# A helical minibinder against a DUF2383 domain

The binder covered a mostly helical surface of a DUF2383 domain-containing protein from Planctomycetota, where a largely hydrophobic ridge lay beside a patch of acidic side chains. All structures and binding outcomes described here came from prediction, and none was measured.

Target sequence: MSLETKTNLDESTVSGIQKLIRYNIDSANGFREAAEDIETDSIASLFRDLAVERKDLAAELQTHVQFNGENPVDSGSAMAAVHRAWINVRGMLNGGAAHPILCEAEKGEDYIKAAYEDVLKDTAGSAMNDVLTQQYAKVKAGHDRVRDLRDTVKAS

Starting binder sequence: MSKKKRKEKEELELIYREFMKPYNILKRYLRKKVKNGKELTEKERKLFRRHEALKEELERKRRAQ

Co-folded model of the target and the binder:
């Protein structure tokens, strides 16, 4: 049982939030770069919107870390950047083909969706539950949109 | 040097080596294209600039170790 408030979070809750900040920054970077790479303008526009959403999710979480007197994560992971470097080179060589780019996007979004599920499970009863639940819904919706587009493009 | 700092330095070196692989592939591809008398597309120029920026960031972090 937690006696947390939003300005006095348990150490484990802050740690979970810091992980989600990093995942959201990585996701925002991934969508922004994918939008630059993909040949299909309508999907590029969606990716730009999702990148902004992920940046906003990270910013909201950063504020809560600051409320707790901690230094929020402010950059993505370097290994995720290396992974994107490979994806972007392969995407260029493929001419920005939509299906492979959507496949990689869905994989990345499945990862962040699972991270939210894990943090929500680990922080059940936390003062942050309302924020994390609302963010999870947005992440899941974005994941599902990408998945559905991937499947639609495959079918055509 | 603490164990944490040593692990961070070793991780950064691995990241740099793994990044240089796609970077060198891209660079060789683009150099060959120019050598063959073809102009780079705007997407190709943008992609190379993005990779160069990441290379510079990683090199800066390596020097700060």
């Amino acid at each position: 049982m937690s006696l947390e408030t939003k300005t006095n979070l348990d150490e484990s809750t802050v740690s979970g939030i810091q992980k989600l900040i990093r995942y959201n920054i990585d996701s925002a970077n991934g969508f922004r770069e994918a939008a630059e790479d993909i040949e299909t303008d309508s999907i590029a526009s969606l990716f730009r919107d999702l990148a902004v959403e992920r940046k906003d999710l990270a910013a909201e979480l950063q504020t809560h870390v600051q409320f707790n007197g901690e230094n929020p994560v402010d950059s993505g992971s370097a290994m995720a950047a290396v992974h994107r470097a490979w994806i972007n080179v392969r995407g260029m060589l493929n001419g920005g083909a939509a299906h492979p780019i959507l496949c990689e996007a869905e994989k990345g979004e499945d990862y962040i969706k699972a991270a939210y599920e894990d943090v929500l499970k680990d922080t059940a009863g936390s003062a942050m539950n309302d924020v994390l639940t609302q963010q999870y819904a947005k992440v899941k919706a974005g994941h599902d949109r990408v998945r559905d587009l991937r499947d639609t493009v495959k079918a055509s | 040097m603490s164990k944490k700092k040593r692990k961070e330095k070793e991780e950064l070196e691995l990241i740099y080596r793994e990044f240089m692989k796609p970077y060198n592939i891209l660079k060789r591809y683009l150099r060959k294209k120019v050598k063959n008398g073809k102009e780079l597309t705007e997407k190709e120029r943008k992609l190379f600039r993005r990779h160069e920026a990441l290379k510079e960031e990683l090199e800066r972090k390596r020097r700060a170790q």

The target's ridge ran from Ala78 to Leu93, and its acidic patch included Glu33, Glu36 and Asp37. The 65-residue binder laid its first helix along the ridge, while its second helix reached both regions. Each variant was compared with the reference, meaning the best design up to that point.

## The middle of the ridge and its flanks

Phenylalanine in place of His51, on the binder's second helix, was computed to be favorable. Histidine had touched target Ala85 and Val89 and hydrogen-bonded to the Ala85 backbone. Phenylalanine gave up that bond but kept the packing and added target Asn88, suggesting that a nonpolar ring suited this spot better than a polar one. This variant became the reference.

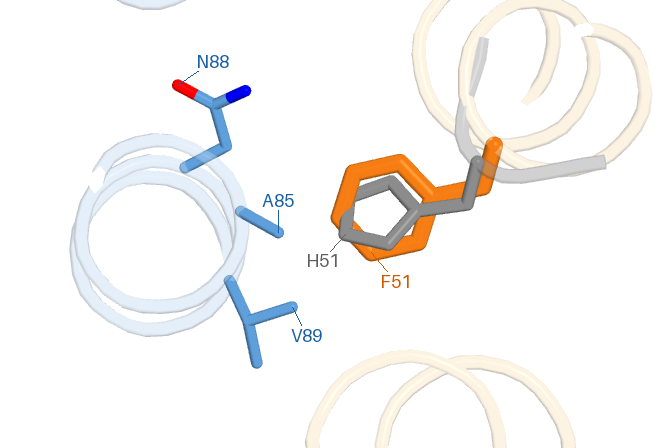
Phenylalanine (orange) in place of His51 (gray), with target Ala85, Asn88 and Val89 in blue. Dashes in these pictures mark polar contacts in a single prediction; some don't hold up in repeat predictions, and the text doesn't count them.

With lysine in place of Arg50 and leucine in place of Phe51, predicted affinity was lower. Arginine had rested against target Glu33 and Glu36 and formed a salt bridge with Asp37, whereas lysine paired only with Glu33. Leucine reached just Ala85 on the target ridge. Either mutation could have contributed.

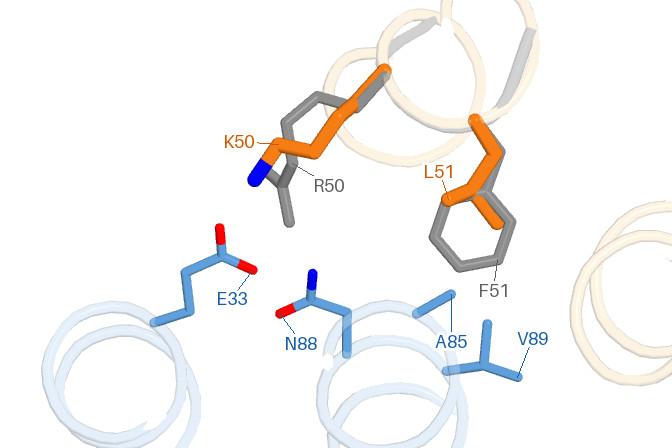
Lysine and leucine in place of Arg50 and Phe51, with target Glu33, Ala85, Asn88 and Val89 and the old binder overlaid on the new pose.

Aspartate in place of Glu44, together with histidine in place of Phe51, came out far behind in the prediction. The shorter acid lost contact with target Met92. Histidine recovered its bond to the target Ala85 backbone but missed Asn88 and Val89. Since histidine had already trailed phenylalanine, the aspartate's share was uncertain.

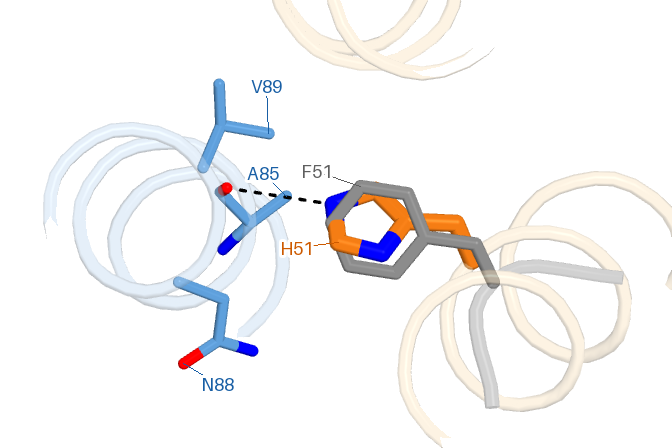
Histidine in place of Phe51, beside target Ala85, Asn88 and Val89.

## Around the acidic patch

Alanine in place of Lys43 and serine in place of Leu54 sharply decreased predicted affinity. Lys43 had hydrogen-bonded to the backbone of target Ile38, in a loop beside the patch, while Leu54 had only grazed target Ala81. Alanine's side chain cannot make such a bond, but the variant could not be placed reliably, so its contacts were unknown.

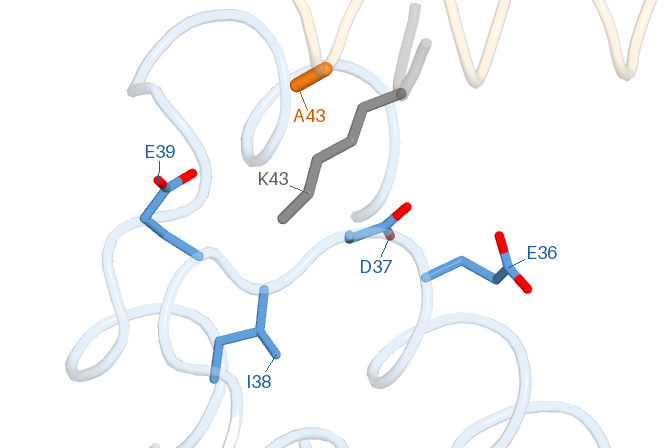
Alanine in place of Lys43, overlaid on the earlier pose near target Glu36, Asp37, Ile38 and Glu39.

A variant with asparagine in place of Leu26 and alanine in place of Arg50 was predicted to bind far more weakly. It removed both a hydrophobic partner for target Met92 and a positive charge facing the acidic patch. No dependable model of the complex emerged, and the two effects could not be separated.

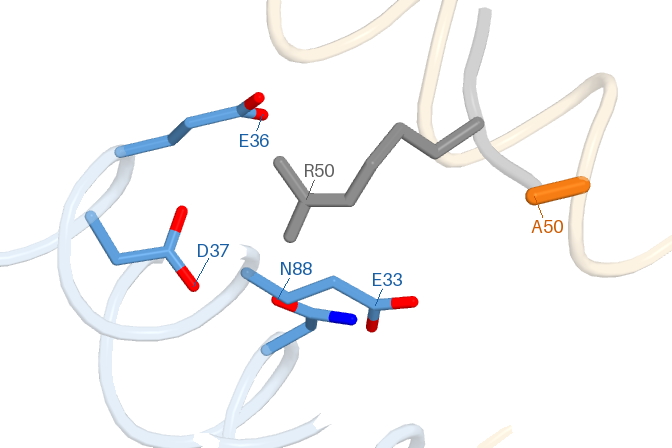
Alanine in place of Arg50, with target Glu33, Glu36, Asp37 and Asn88.

Glutamate in place of Arg50 was computed to be highly unfavorable. It kept none of arginine's contacts with the patch, and binder Lys43 lost its bond to target Ile38. Repulsion between the new carboxylate and the target's acids was a likely cause.

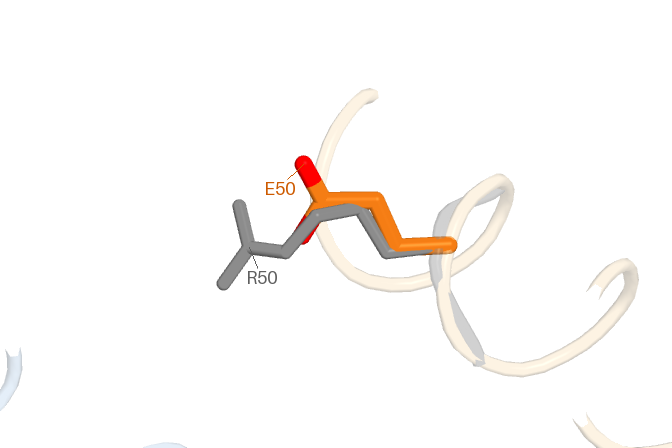
Glutamate in place of Arg50, with the old binder overlaid on the new pose.

Lysine in place of Arg50, this time alone, left predicted affinity much lower. A salt bridge to target Glu33 replaced arginine's broader contact, and the bond from binder Lys43 again disappeared. Positive charge was apparently insufficient: arginine's wide, flat guanidinium group may have spanned neighboring acids better than lysine's compact amine. Why the earlier pairing with Leu51 had cost less was unclear.

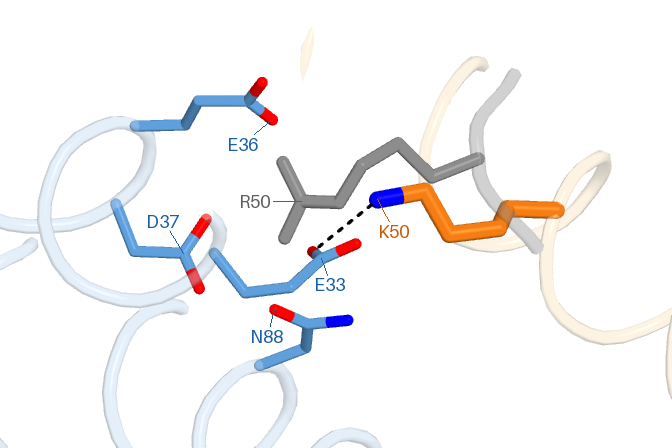
Lysine in place of Arg50, near target Glu33, Glu36, Asp37 and Asn88.

## Beside the target's tryptophan

Methionine in place of Lys21, on the first helix, left predicted affinity essentially unchanged. Both side chains lay against target Trp86, which suggested that a long, flexible chain mattered more there than charge. The reference kept lysine.

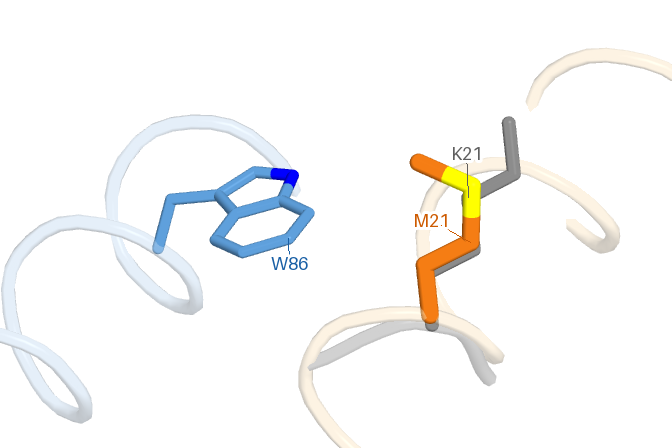
Methionine in place of Lys21, beside target Trp86.

Predicted affinity decreased steeply with valine in place of Glu18. Glutamate had brushed target Val82 and Trp86. Valine settled against Val82 alone, and binder Phe51 lost touch with target Asn88. These modest shifts did not explain so large a drop.

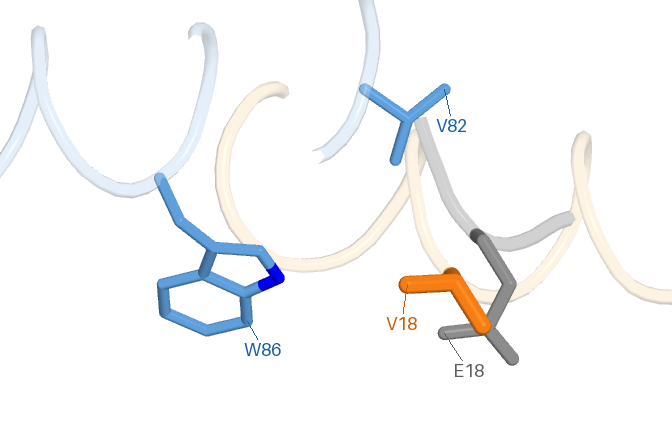
Valine in place of Glu18, with target Val82 and Trp86.

## The charged face of the second helix

Tyrosine in place of Lys46, combined with asparagine in place of Arg50, was computed to be strongly unfavorable. Lys46 had lightly touched target Glu36, next to the arginine's contacts, and neither neutral replacement held on to the target. Binder Lys43 switched from the target's Ile38 backbone to a salt bridge with Asp37, which evidently did not compensate.

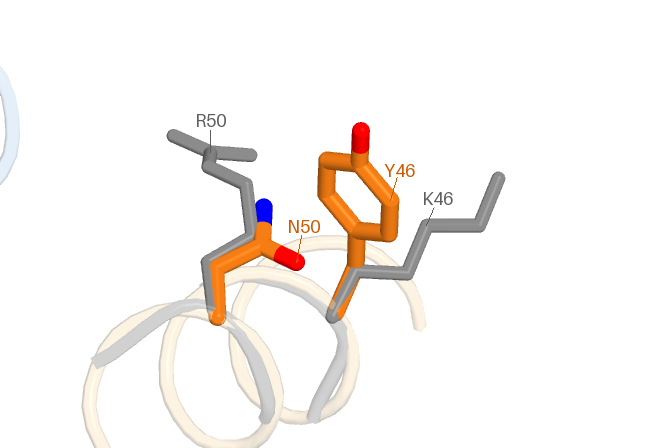
Tyrosine and asparagine in place of Lys46 and Arg50, with the old binder overlaid on the new pose.

With aspartate in place of Lys46, the binder was predicted to bind much more weakly. Aspartate found no lasting partner, binder Arg50 lost target Glu33 and Asp37, and binder Lys43 lost target Ile38. Although Lys46 had made only slight contact, reversing its charge probably unsettled this whole edge of the interface.

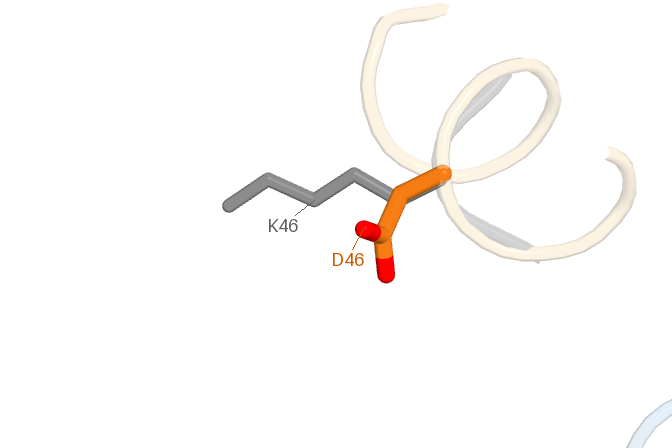
Aspartate in place of Lys46, with the old binder overlaid on the new pose.

Glutamate in place of both Arg31 and Arg50 came out far behind in the prediction. Binder position 31 had no stable target contact before or after, while position 50 again let go of the acidic patch. That second mutation had been very costly alone, so little could be learned about Arg31.

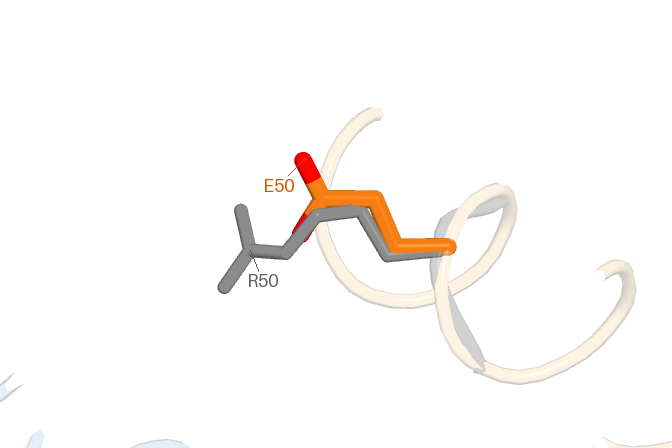
Glutamate in place of Arg50, with the old binder superimposed on this variant's pose.

## Along the ridge and across to the loop

Tryptophan in place of Lys21 and alanine in place of Ile25 made predicted affinity far lower. Both original residues had leaned on target Trp86, and the variant had no trustworthy docked position. Crowding by the new ring or a gap left by alanine could have been responsible.

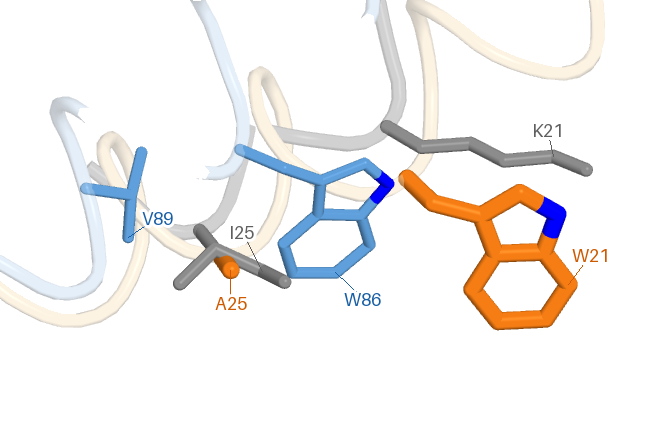
Tryptophan and alanine in place of Lys21 and Ile25, near target Trp86 and Val89.

Arginine in place of Lys9, alongside lysine in place of Arg50, greatly decreased predicted affinity. Neither residue at binder position 9 engaged the target steadily. Lys50 again paired only with target Glu33, and the bond to target Ile38 was lost, so the mutation at position 50 was probably explanation enough.

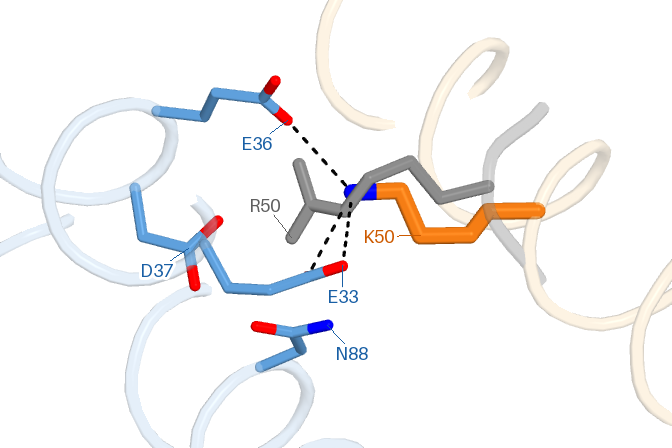
Lysine in place of Arg50, with target Glu33, Glu36, Asp37 and Asn88.

Alanine in place of Pro22 was computed to be unfavorable. Proline had touched target Ala85 and Trp86, while alanine kept only Trp86. Nearby binder residues gained contacts with target Val82 and Trp86, but binder Phe51 lost target Asn88. Alanine usually suits a helix better, yet here the proline ring seemed to fit the surface more closely.

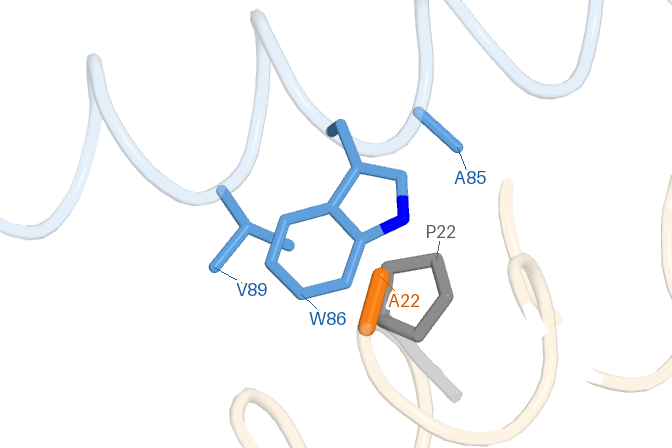
Alanine in place of Pro22, beside target Ala85, Trp86 and Val89.

The variant carrying valine in place of Lys43 was predicted to bind far more weakly. Its position on the target was too uncertain for contacts to be read. Valine is short and has no side-chain donor, so this single mutation supported a role for lysine's bond to target Ile38, its charge, or both.

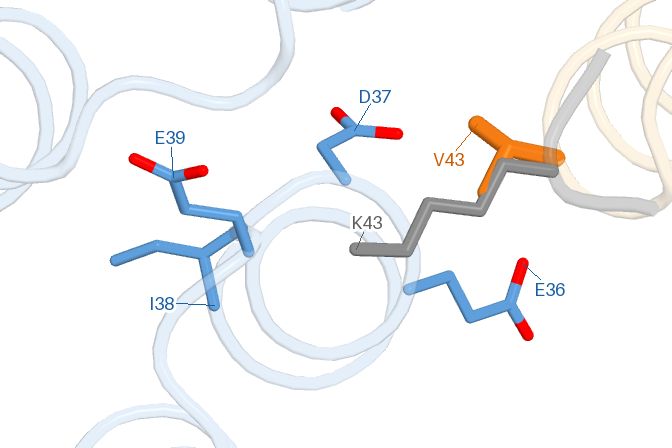
Valine in place of Lys43, near target Glu36, Asp37, Ile38 and Glu39.

Predicted affinity was much lower with arginine in place of Lys43 and asparagine in place of Arg50. Arg43 traded the target's Ile38 backbone for a salt bridge with Asp37, and Asn50 made no persistent contact. The new arginine did not make up for the missing one, though its own effect was not isolated.

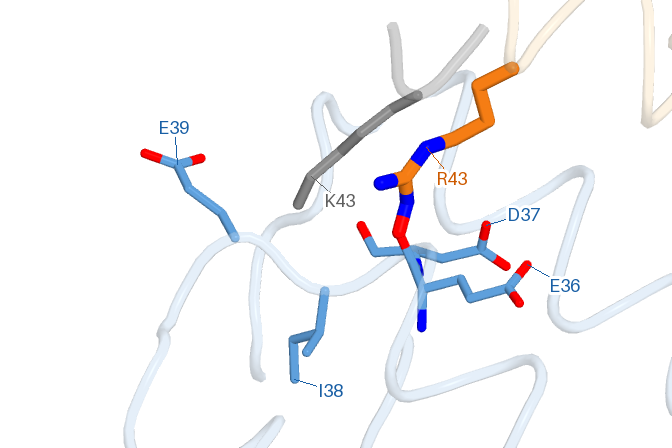
Arginine in place of Lys43, with target Glu36, Asp37, Ile38 and Glu39.

Valine in place of Ile15 and methionine in place of Glu44 increased predicted affinity. The partners stayed the same: target Ala78 and Met79 for position 15, and target Met92 for position 44. Methionine may have offered Met92 a more compatible, nonpolar neighbor, but neither mutation was tested alone. This variant became the reference.

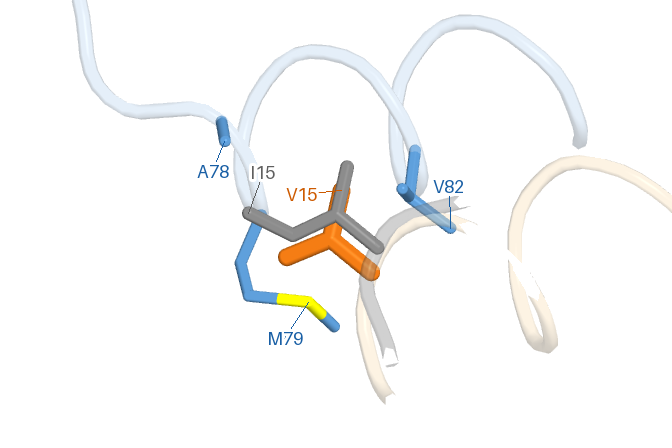
Valine in place of Ile15, beside target Ala78, Met79 and Val82.

Glutamate in place of Met44, with lysine in place of Arg50, came out far behind that reference in the prediction. Glutamate still touched target Met92. Arginine had lain against target Glu33 and paired with Glu36, whereas lysine bridged only to Glu33, and the bond to target Ile38 vanished. Given the earlier cost of Lys50, this did not establish the value of Met44.

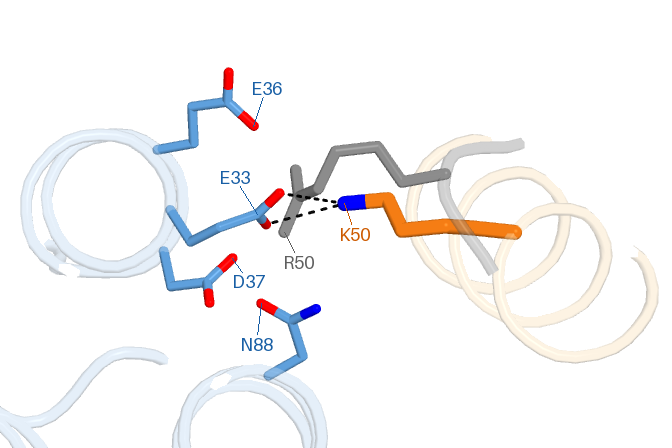
Lysine in place of Arg50, beside target Glu33, Glu36, Asp37 and Asn88.

## The whole interface

The best design carried valine in place of Ile15, methionine in place of Glu44 and phenylalanine in place of His51. It was predicted to bind far more tightly than the starting binder, with a confidently modelled interface.

Final binder sequence: MSKKKRKEKEELELVYREFMKPYNILKRYLRKKVKNGKELTEKMRKLFRRFEALKEELERKRRAQ

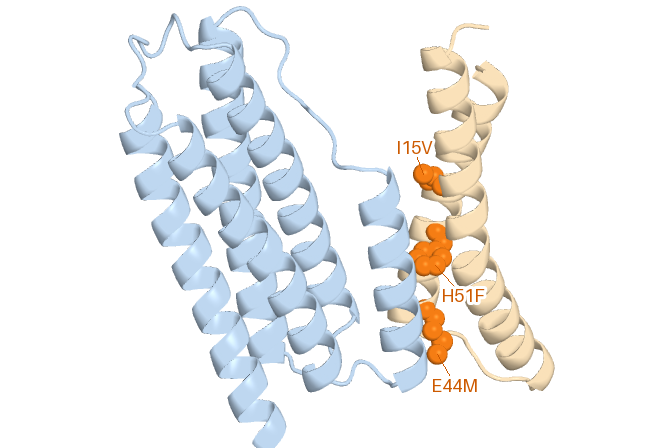
The final complex, with the target pale blue, the binder pale orange and side chains that differ from the start as orange spheres.

Along the ridge, the predictions favored nonpolar packing: phenylalanine at binder position 51 over target Ala85, Asn88 and Val89, proline at 22 against target Ala85 and Trp86, and the binder's Val15 and Met44 together at opposite ends. Beside target Trp86, lysine or methionine served at position 21 with binder Ile25 retained. Binder Phe19, Tyr29 and Leu47 also covered the ridge but were never varied.

At the acidic patch and loop, the predictions favored arginine specifically at binder position 50, with lysine at 46 near target Glu36 and lysine at 43 reaching the target Ile38 backbone. They argued against acids at 46 or 50, even lysine at 50, valine at 18 or 43, and tryptophan at 21 combined with alanine at 25.